Student: The target is L-dopachrome isomerase from Alphaproteobacteria: MPFLLIKTNIPLDKTMRETVLNQASTVIARTTGKPEKFIMVNVCSGEDLLFGAKSAPAVYMEMKSVGLSQGLVPVLSKALTEMIESRLQVPGNRIYIEFSSVPGHMWGYNGTTF

The starting antibody Fv is: VH: EVKLQESGPGLVAPSQSLSITCTVSGFSLTSNLVNWVRQPPGKGLEWLGMIDIYGSAKYNSALKSRLSISKDNSKSQVFLKMNSLQTDDTARYYCARETFSDNVWIMDYWGQGTSVTVSS VL: DIELTQSPASLAVSLGQRATISCRASKSVFRFGLNELFWYQQKPGQPPKLLIYLASNRASGVPDRFWGSGSGTDFTLNIHPVEEEDAATYYCQHSYSNSATFGAGTKLEIK

Backbone model:
């Protein structure tokens, strides 16, 4: 039940957006062990984004998940950062990720909760 | 038409510096990467480094202290500088385009290379 | 740092037969759902030419007689049937965060 939001000031074409969506979904599935059919990823490119008082390339991510293990957070942070560095050429020191663990009662799906 | 052409000094004395220019056409340095690769006579390929779309460079860790890669987007040129040359730096030096295709960066077009001999 | 070990260093193959070239990585090259392993062909006096990307995809204009297989750490390049123009050195290469490493090469000769 993970949701990843990706925001960047980089304008991405359709091919790159699809790459980021698919590879982020794969990283989350492999790292968390959660079925990919429950993983949602969103990418917002070409945003107005300032980091360190500079408009240079940057990425902000939020990952929310039902039952996100504390031990997985460093592994997810590393894997998602490496994917962004490799595909978008954004250095890791310009990438922020916030992680949130959500109780199943607070996560709706198919008209009910987990 | 995608083209890359290397231009270098040919012959360089030991302890001197090497400067090679890669002139590109048919693509933009703001959306493509450029790699530098060398090949000693009769030997294999050795990656030297690359410059990314933003002008930041990465280097082969074994050679990093001697290498500098830069570019001028408006002139469609990429520059390789290598200091403290020795005879085992004798090689053919290539630049190669790396472009994003089919979910990955691929190194698809290479220049013909320029021969550099390090000899006294 | 991932090292690539190619074998054999050279081989001689008769026209029409199969050539099999091996590349082994010291660590898995499977990242982001992809095997980031590439094959290049280099004929004498020419620059390298991209042959296979992502372990098994043929680059544009590459004949069907070339195909790659494998995953993780063990990869092969196959050529069948071998033609006269296939005499070349073949290199595997991997990328990690846009840093590249090449194997030592495998020289294919037609006997």
């Amino acid at each position: 039940m993970p949701f990843l939001l990706i925001k960047t000031n980089i304008p991405l074409d359709k091919t790159m957006r699809e790459t980021v969506l698919n590879q982020a979904s794969t990283v989350i599935a492999r790292t968390t062990g959660k079925p990919e059919k429950f993983i949602m990823v969103n990418v917002c490119s070409g945003e107005d984004l300032l980091f360190g008082a500079k408009s240079a390339p940057a990425v902000y991510m939020e990952m929310k998940s039902v039952g996100l293990s504390q031990g997985l957070v460093p592994v997810l942070s590393k894997a998602l950062t490496e994917m962004i560095e490799s595909r978008l050429q954004v250095p890791g020191n310009r990438i922020y990720i916030e992680f949130s663990s959500v109780p199943g009662h607070m996560w709706g799906y198919n008209g009910t909760t987990f | 038409e995608v083209k890359l052409q290397e231009s270098g000094p040919g012959l360089v004395a030991p302890s001197q510096s090497l400067s090679i220019t890669c002139t590109v056409s048919g693509f933009s340095l703001t959306s493509n990467l450029v790699n530098w690769v060398r090949q000693p006579p009769g030997k294999g390929l050795e990656w030297l480094g690359m410059i990314d779309i933003y002008g930041s460079a990465k280097y082969n860790s074994a050679l990093k202290s001697r290498l500098s890669i830069s570019k001028d987007n408006s002139k469609s040129q990429v520059f390789l500088k290598m200091n403290s040359l020795q005879t085992d730096d004798t090689a053919r030096y290539y630049c190669a385009r790396e472009t994003f295709s089919d979910n990955v960066w691929i190194m698809d077009y290479w220049g013909q290379g320029t021969s550099v001999t390090v000899s006294s | 740092d991932i090292e690539l070990t190619q074998s054999p260093a050279s081989l001689a193959v008769s026209l029409g037969q199969r050539a099999t070239i091996s590349c082994r990585a010291s660590k898995s090259v499977f990242r982001f759902g992809l095997n980031e392993l590439f094959w290049y062909q280099q004929k004498p006096g020419q620059p390298p030419k991209l042959l296979i990307y992502l372990a098994s995809n043929r680059a544009s204009g590459v004949p069907d007689r070339f195909w790659g297989s494998g995953s993780g750490t063990d990869f092969t390049l196959n050529i069948h049937p071998v033609e006269e123009e296939d005499a070349a050195t073949y290199y595997c290469q991997h990328s990690y965060s846009n840093s590249a490493t090449f194997g030592a090469g495998t020289k294919l000769e037609i006997k």

Tutor: All structures and binding effects here are computed predictions, with no experimental measurements behind them.

Student: Numbering each chain sequentially, what happens with VH D52N and VL Y96R?

Tutor: VH Asp52 rests against target Gln89, and VL Tyr96 hydrogen-bonds to target Glu82. The pair ranks better and becomes the baseline. VH Asn52 adds a hydrogen bond to the Gln89 backbone, while VL Arg96 has no stable contact here. An amide can donate a hydrogen bond where a carboxylate cannot, which may help, but neither substitution is tested alone.

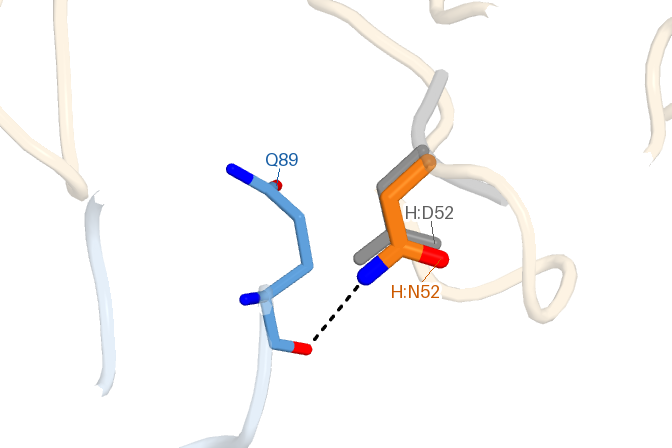
VH D52N beside target Gln89, with the old side chain gray, the new one orange and the target blue. Each close-up shows one of several predicted models, with close polar atoms joined by dashes; the description keeps to bonds found in a majority of the models.

Student: What about VH F100N with VL F30Y?

Tutor: VH Phe100 lies against target Met16, Thr19 and Arg87, and VL Phe30 against target Arg30. This step is a large predicted loss, so the baseline stays. VH Asn100 retains only Met16, whereas VL Tyr30 still meets Arg30. The likelier cause is that a small polar residue cannot cover the surface the VH ring does.

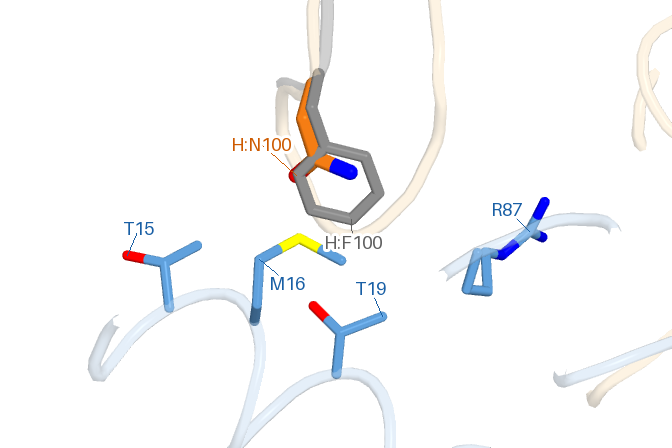
VH F100N with target Thr15, Met16, Thr19 and Arg87.

Student: And VH L33F, N52F, F100Y and V104H together?

Tutor: VH Leu33 and Asn52 contact target Gln89, VH Phe100 covers its helical patch, and VH Val104 touches target Arg87. The variant ranks far worse and is dropped. It cannot be placed reliably on the target, so its contacts are unknown. Two new rings may crowd Gln89, though any of the four substitutions could contribute.

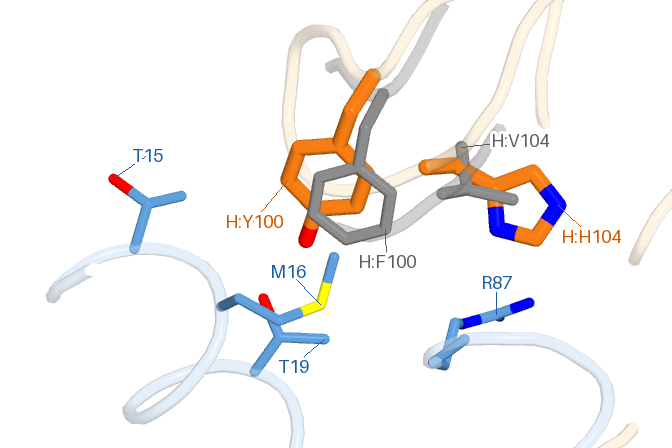
VH F100Y and V104H, laid onto the earlier design's pose, with target Thr15, Met16, Thr19 and Arg87.

Student: How does VH I53Q fare alone?

Tutor: VH Ile53 has no lasting contact with the target. Predicted affinity increases, and this becomes the baseline. VH Gln53 now settles against target Gln89, probably because its longer, flexible side chain reaches a polar neighbor that branched isoleucine cannot engage well.

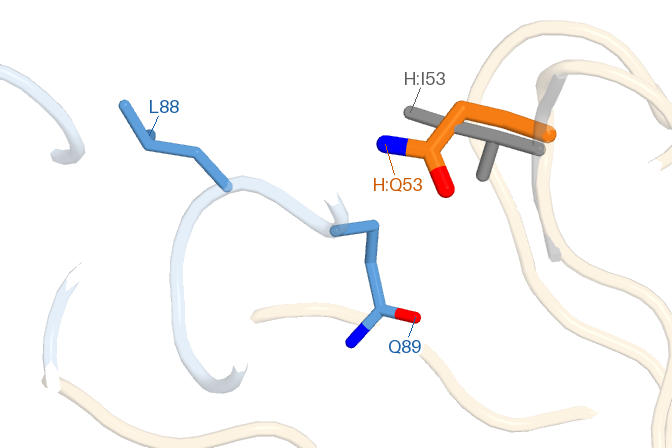
VH I53Q with target Leu88 and Gln89.

Student: What does VH S56T do, in the same loop?

Tutor: VH Ser56 does not engage the target. The ranking is essentially unchanged, so serine stays. Threonine finds no partner either, which likely explains the small effect. Elsewhere, VL Phe32 loses contact with target Val27 at no evident cost.

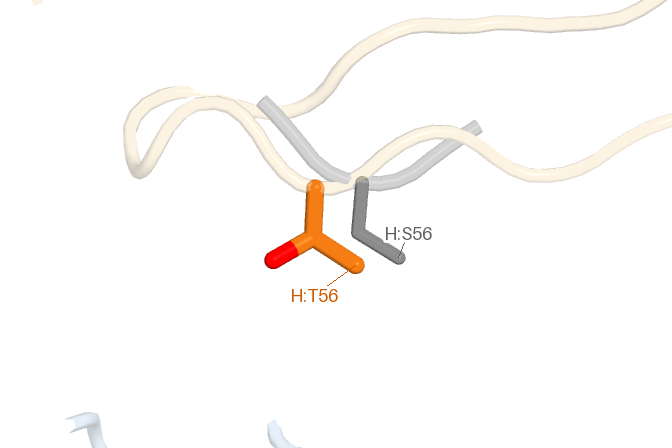
VH S56T, with no target residue near enough to draw.

Student: And VH D102S with VL S99I?

Tutor: Neither VH Asp102 nor VL Ser99 touches the target consistently. The score is about level, and the pair is not kept. Both replacements also lack stable contacts, so the changes in charge and bulk presumably have little to act on.

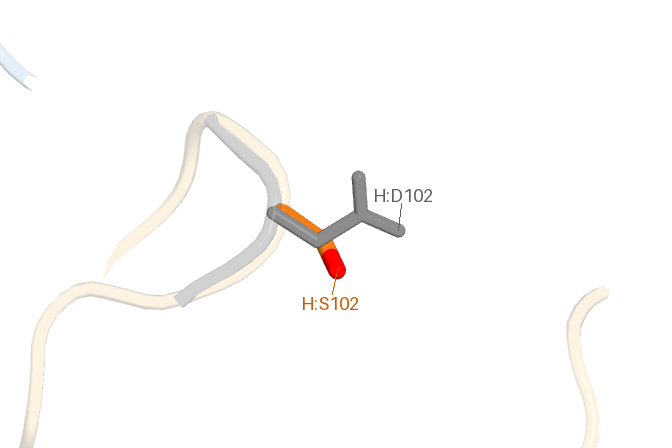
VH D102S, with no target residue within drawing range.

Student: What comes of VL S95T?

Tutor: VL Ser95 sits in CDR-L3 without a regular target partner. Predicted affinity holds about steady, and the baseline stands. Threonine makes no stable contact, so its extra methyl group seems tolerated but unused.

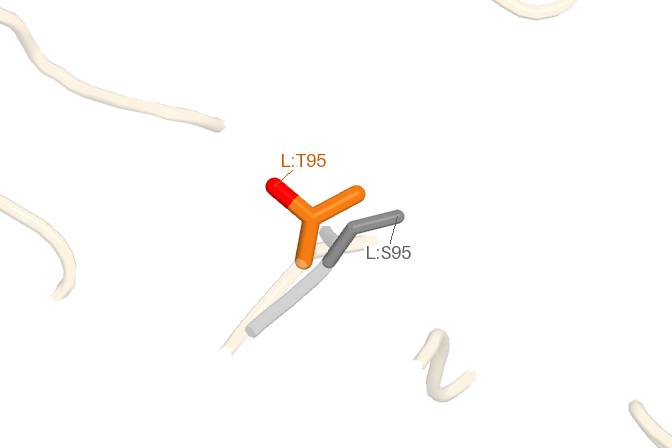
VL S95T, with no target residue close enough to show.

Student: Suppose VH L33N, N52Q and Y54M come with VL F32L?

Tutor: VH Leu33 and Asn52 flank target Gln89. VH Tyr54 lies against target Ile10, Pro57 and Gln89 and hydrogen-bonds to the Leu88 backbone. VL Phe32 nestles among target Gln23, Val27, Glu82, Met83, Ser86 and Arg87. The modelled interface deteriorates sharply, and the variant is discarded. No trustworthy arrangement emerges. Losing two broadly engaged rings is a plausible cause, but the substitutions cannot be separated.

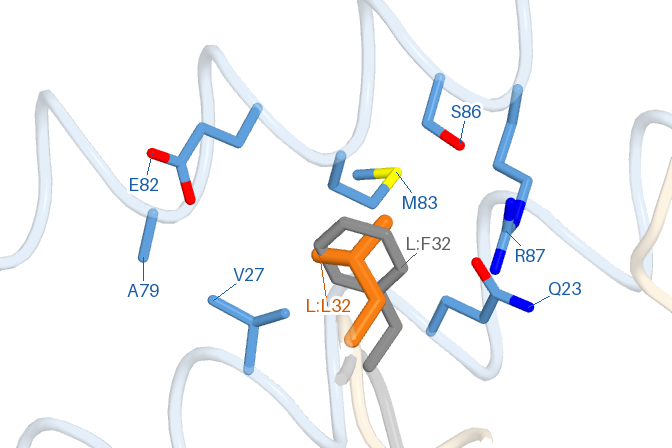
VL F32L with target Gln23, Val27, Ala79, Glu82, Met83, Ser86 and Arg87.

Student: How about VH F100Y with VL F32M?

Tutor: In this baseline VH Phe100 covers target Thr15, Met16, Thr19 and Arg87, while VL Phe32 occupies that site between the target's helices. The pair is far inferior by the score and is set aside. The prediction is too uncertain to reveal contacts. Flexible methionine may replace a flat ring poorly, or tyrosine's hydroxyl may be hard to accommodate.

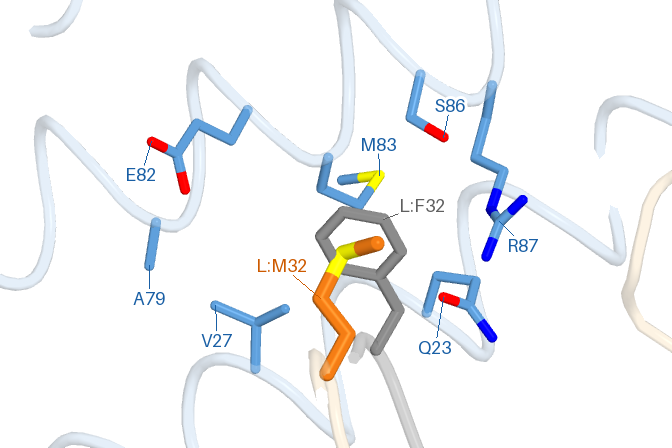
VL F32M with target Gln23, Val27, Ala79, Glu82, Met83, Ser86 and Arg87.

Student: What happens with VH L33S and Q53I?

Tutor: VH Leu33 and Gln53 both lean on target Gln89. Predicted affinity decreases, so both stay. VH Ser33 hydrogen-bonds to Gln89, but VH Ile53 only grazes it and VH Tyr54 loses its contact there. VL Asn98 gains a hydrogen bond to the target's Ser86 backbone. The new bonds apparently cannot repay the lost packing, and undoing the favorable I53Q probably contributes.

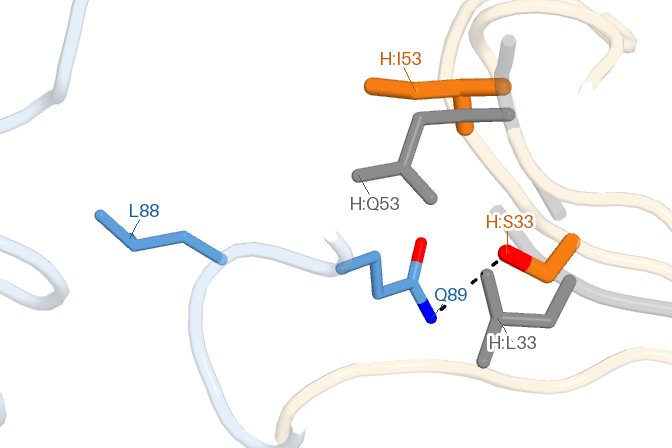
VH L33S and Q53I with target Leu88 and Gln89.

Student: And VH F100N, N103H and W105T, plus VL S97K?

Tutor: Alongside the packing of VH Phe100, VH Asn103 hydrogen-bonds to target Thr19 and, through its own backbone, to Gln23 and Arg87. VH Trp105 bonds to the backbone of target Ser86 and Arg87 and touches Gln89. VL Ser97 just brushes target Glu85. The result is a large predicted loss, and nothing carries forward. There is no dependable pose to inspect. Disrupting so much of CDR-H3 is the likely reason, though no single substitution can be blamed.

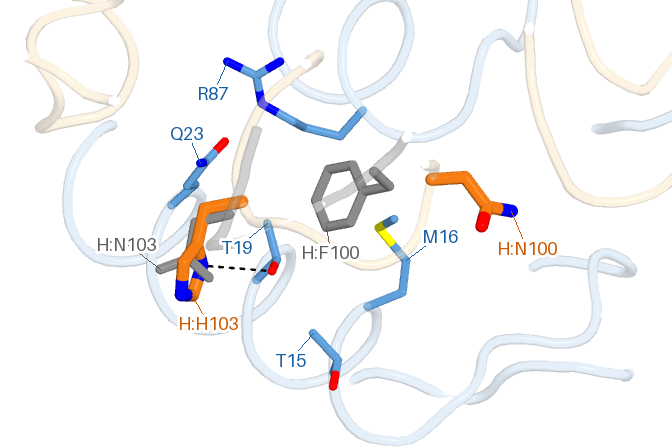
VH N103H and F100N with target Thr15, Met16, Thr19, Gln23 and Arg87.

Student: What about VH Y54T with VL F30L?

Tutor: VH Tyr54 spans target Ile10, Pro57, Leu88 and Gln89, and VL Phe30 meets target Arg30. This step ranks far worse, leaving the baseline in place. The binder's position is again unresolved. Threonine is probably too short to span the tyrosine's site, and leucine lacks an aromatic face for arginine; either could matter.

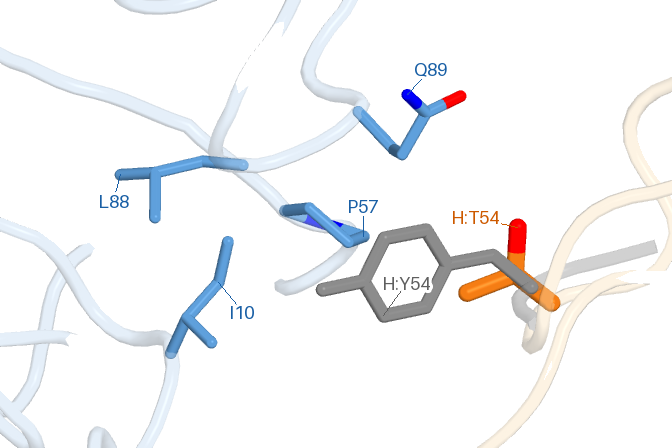
VH Y54T, laid onto the earlier design's pose, with target Ile10, Pro57, Leu88 and Gln89.

Student: How does VL G33Y turn out?

Tutor: VL Gly33 makes only glancing contact with target Thr26. The modelled interface deteriorates, so glycine remains. The tyrosine reaches target Thr26, Val27 and Arg30, and VH Asn103 gains packing against Thr19. However, VL Phe30 loses Arg30 and VL Phe32 loses Gln23. The added ring seems to compete with its neighbors for the same surface.

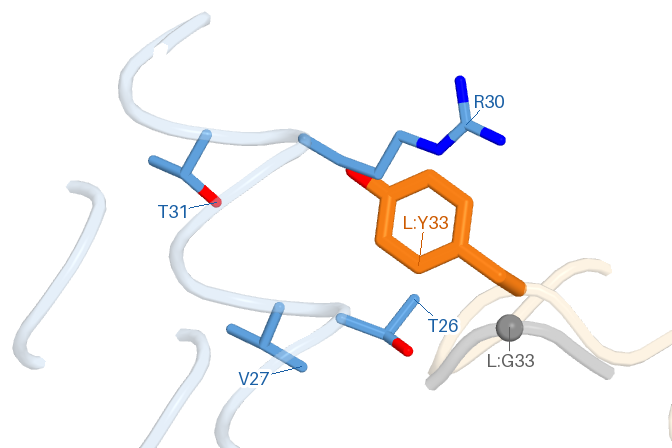
VL G33Y with target Thr26, Val27, Arg30 and Thr31.

Student: And VL F32W by itself?

Tutor: VL Phe32 bridges target Gln23 and Val27 on one helix and Glu82, Met83, Ser86 and Arg87 on another. Tryptophan is inferior by the score and is not adopted. It touches the same residues, and VH Asn103 gains packing against target Thr19, so the contacts do not explain the loss. Perhaps the larger ring fits less comfortably.

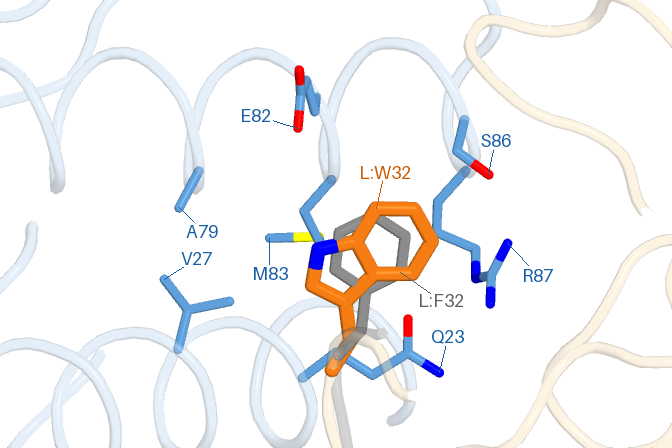
VL F32W with target Gln23, Val27, Ala79, Glu82, Met83, Ser86 and Arg87.

Student: What about VH A57E, E98K and D102S with VL S97R?

Tutor: VH Ala57, Glu98 and Asp102 have no persistent target contacts, and VL Ser97 scarcely reaches target Glu85. This step is a predicted gain, and all four substitutions enter the baseline. VL Arg97 forms a salt bridge with Glu85. The backbone of VH Ser102 hydrogen-bonds to target Thr19, while VH Asn103 loses its bond there. VH Glu57 and Lys98 remain unengaged. The new charge pair is an appealing explanation, since D102S changes little in its earlier pairing, but its effect is not isolated.

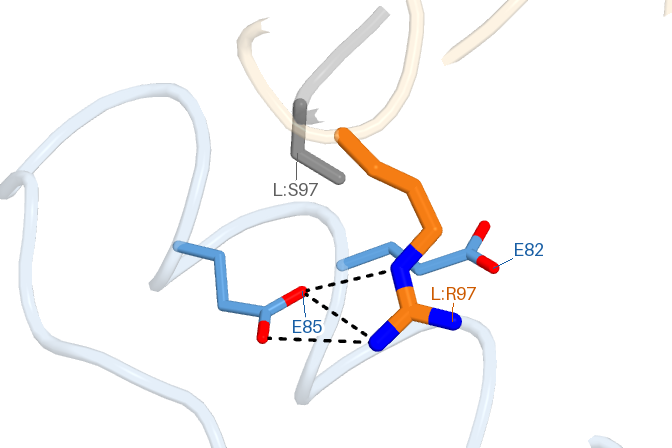
VL S97R with target Glu82 and Glu85.

Student: Which design is best overall?

Tutor: This baseline, carrying VH D52N, I53Q, A57E, E98K and D102S with VL Y96R and S97R. It ranks far better than the start, and its interface is predicted with confidence. Its sequence is: VH: EVKLQESGPGLVAPSQSLSITCTVSGFSLTSNLVNWVRQPPGKGLEWLGMINQYGSEKYNSALKSRLSISKDNSKSQVFLKMNSLQTDDTARYYCARKTFSSNVWIMDYWGQGTSVTVSS VL: DIELTQSPASLAVSLGQRATISCRASKSVFRFGLNELFWYQQKPGQPPKLLIYLASNRASGVPDRFWGSGSGTDFTLNIHPVEEEDAATYYCQHSRRNSATFGAGTKLEIK

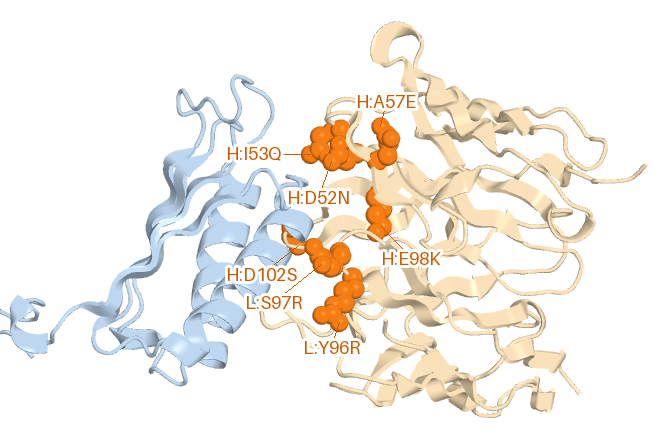
The whole final complex, with the target pale blue, the binder pale orange and side chains that differ from the start as orange spheres.

Student: So what does this target want from a binder?

Tutor: The predictions favor aromatic packing supported by polar contacts. Phenylalanine suits VL 32, between the target's helices, where even tryptophan ranks worse. VH Phe100 near target Met16, VH Tyr54 near target Pro57 and VL Phe30 against target Arg30 also look worth keeping, although that evidence comes from combined substitutions.

Around target Gln89, they favor VH Leu33 and the amides of VH Asn52 and Gln53, with Gln53 the only gain shown in isolation. VH Ser102, Asn103 and Trp105 supply hydrogen bonds to the helices, and VL Asn98 bonds to target Glu85 and Gln89.

The favored design also matches charges: VL Glu36 pairs with target Arg87, VL Arg97 with target Glu85, and VL Arg31 with target Glu82. In the final model VL Arg96 reaches Glu82 too, despite the like charge of nearby target Lys78.

The predictions argue against replacing several contact residues at once, trading the rings for smaller side chains, or putting a bulky ring at VL Gly33. Conservative substitutions at positions that do not touch the target offer little.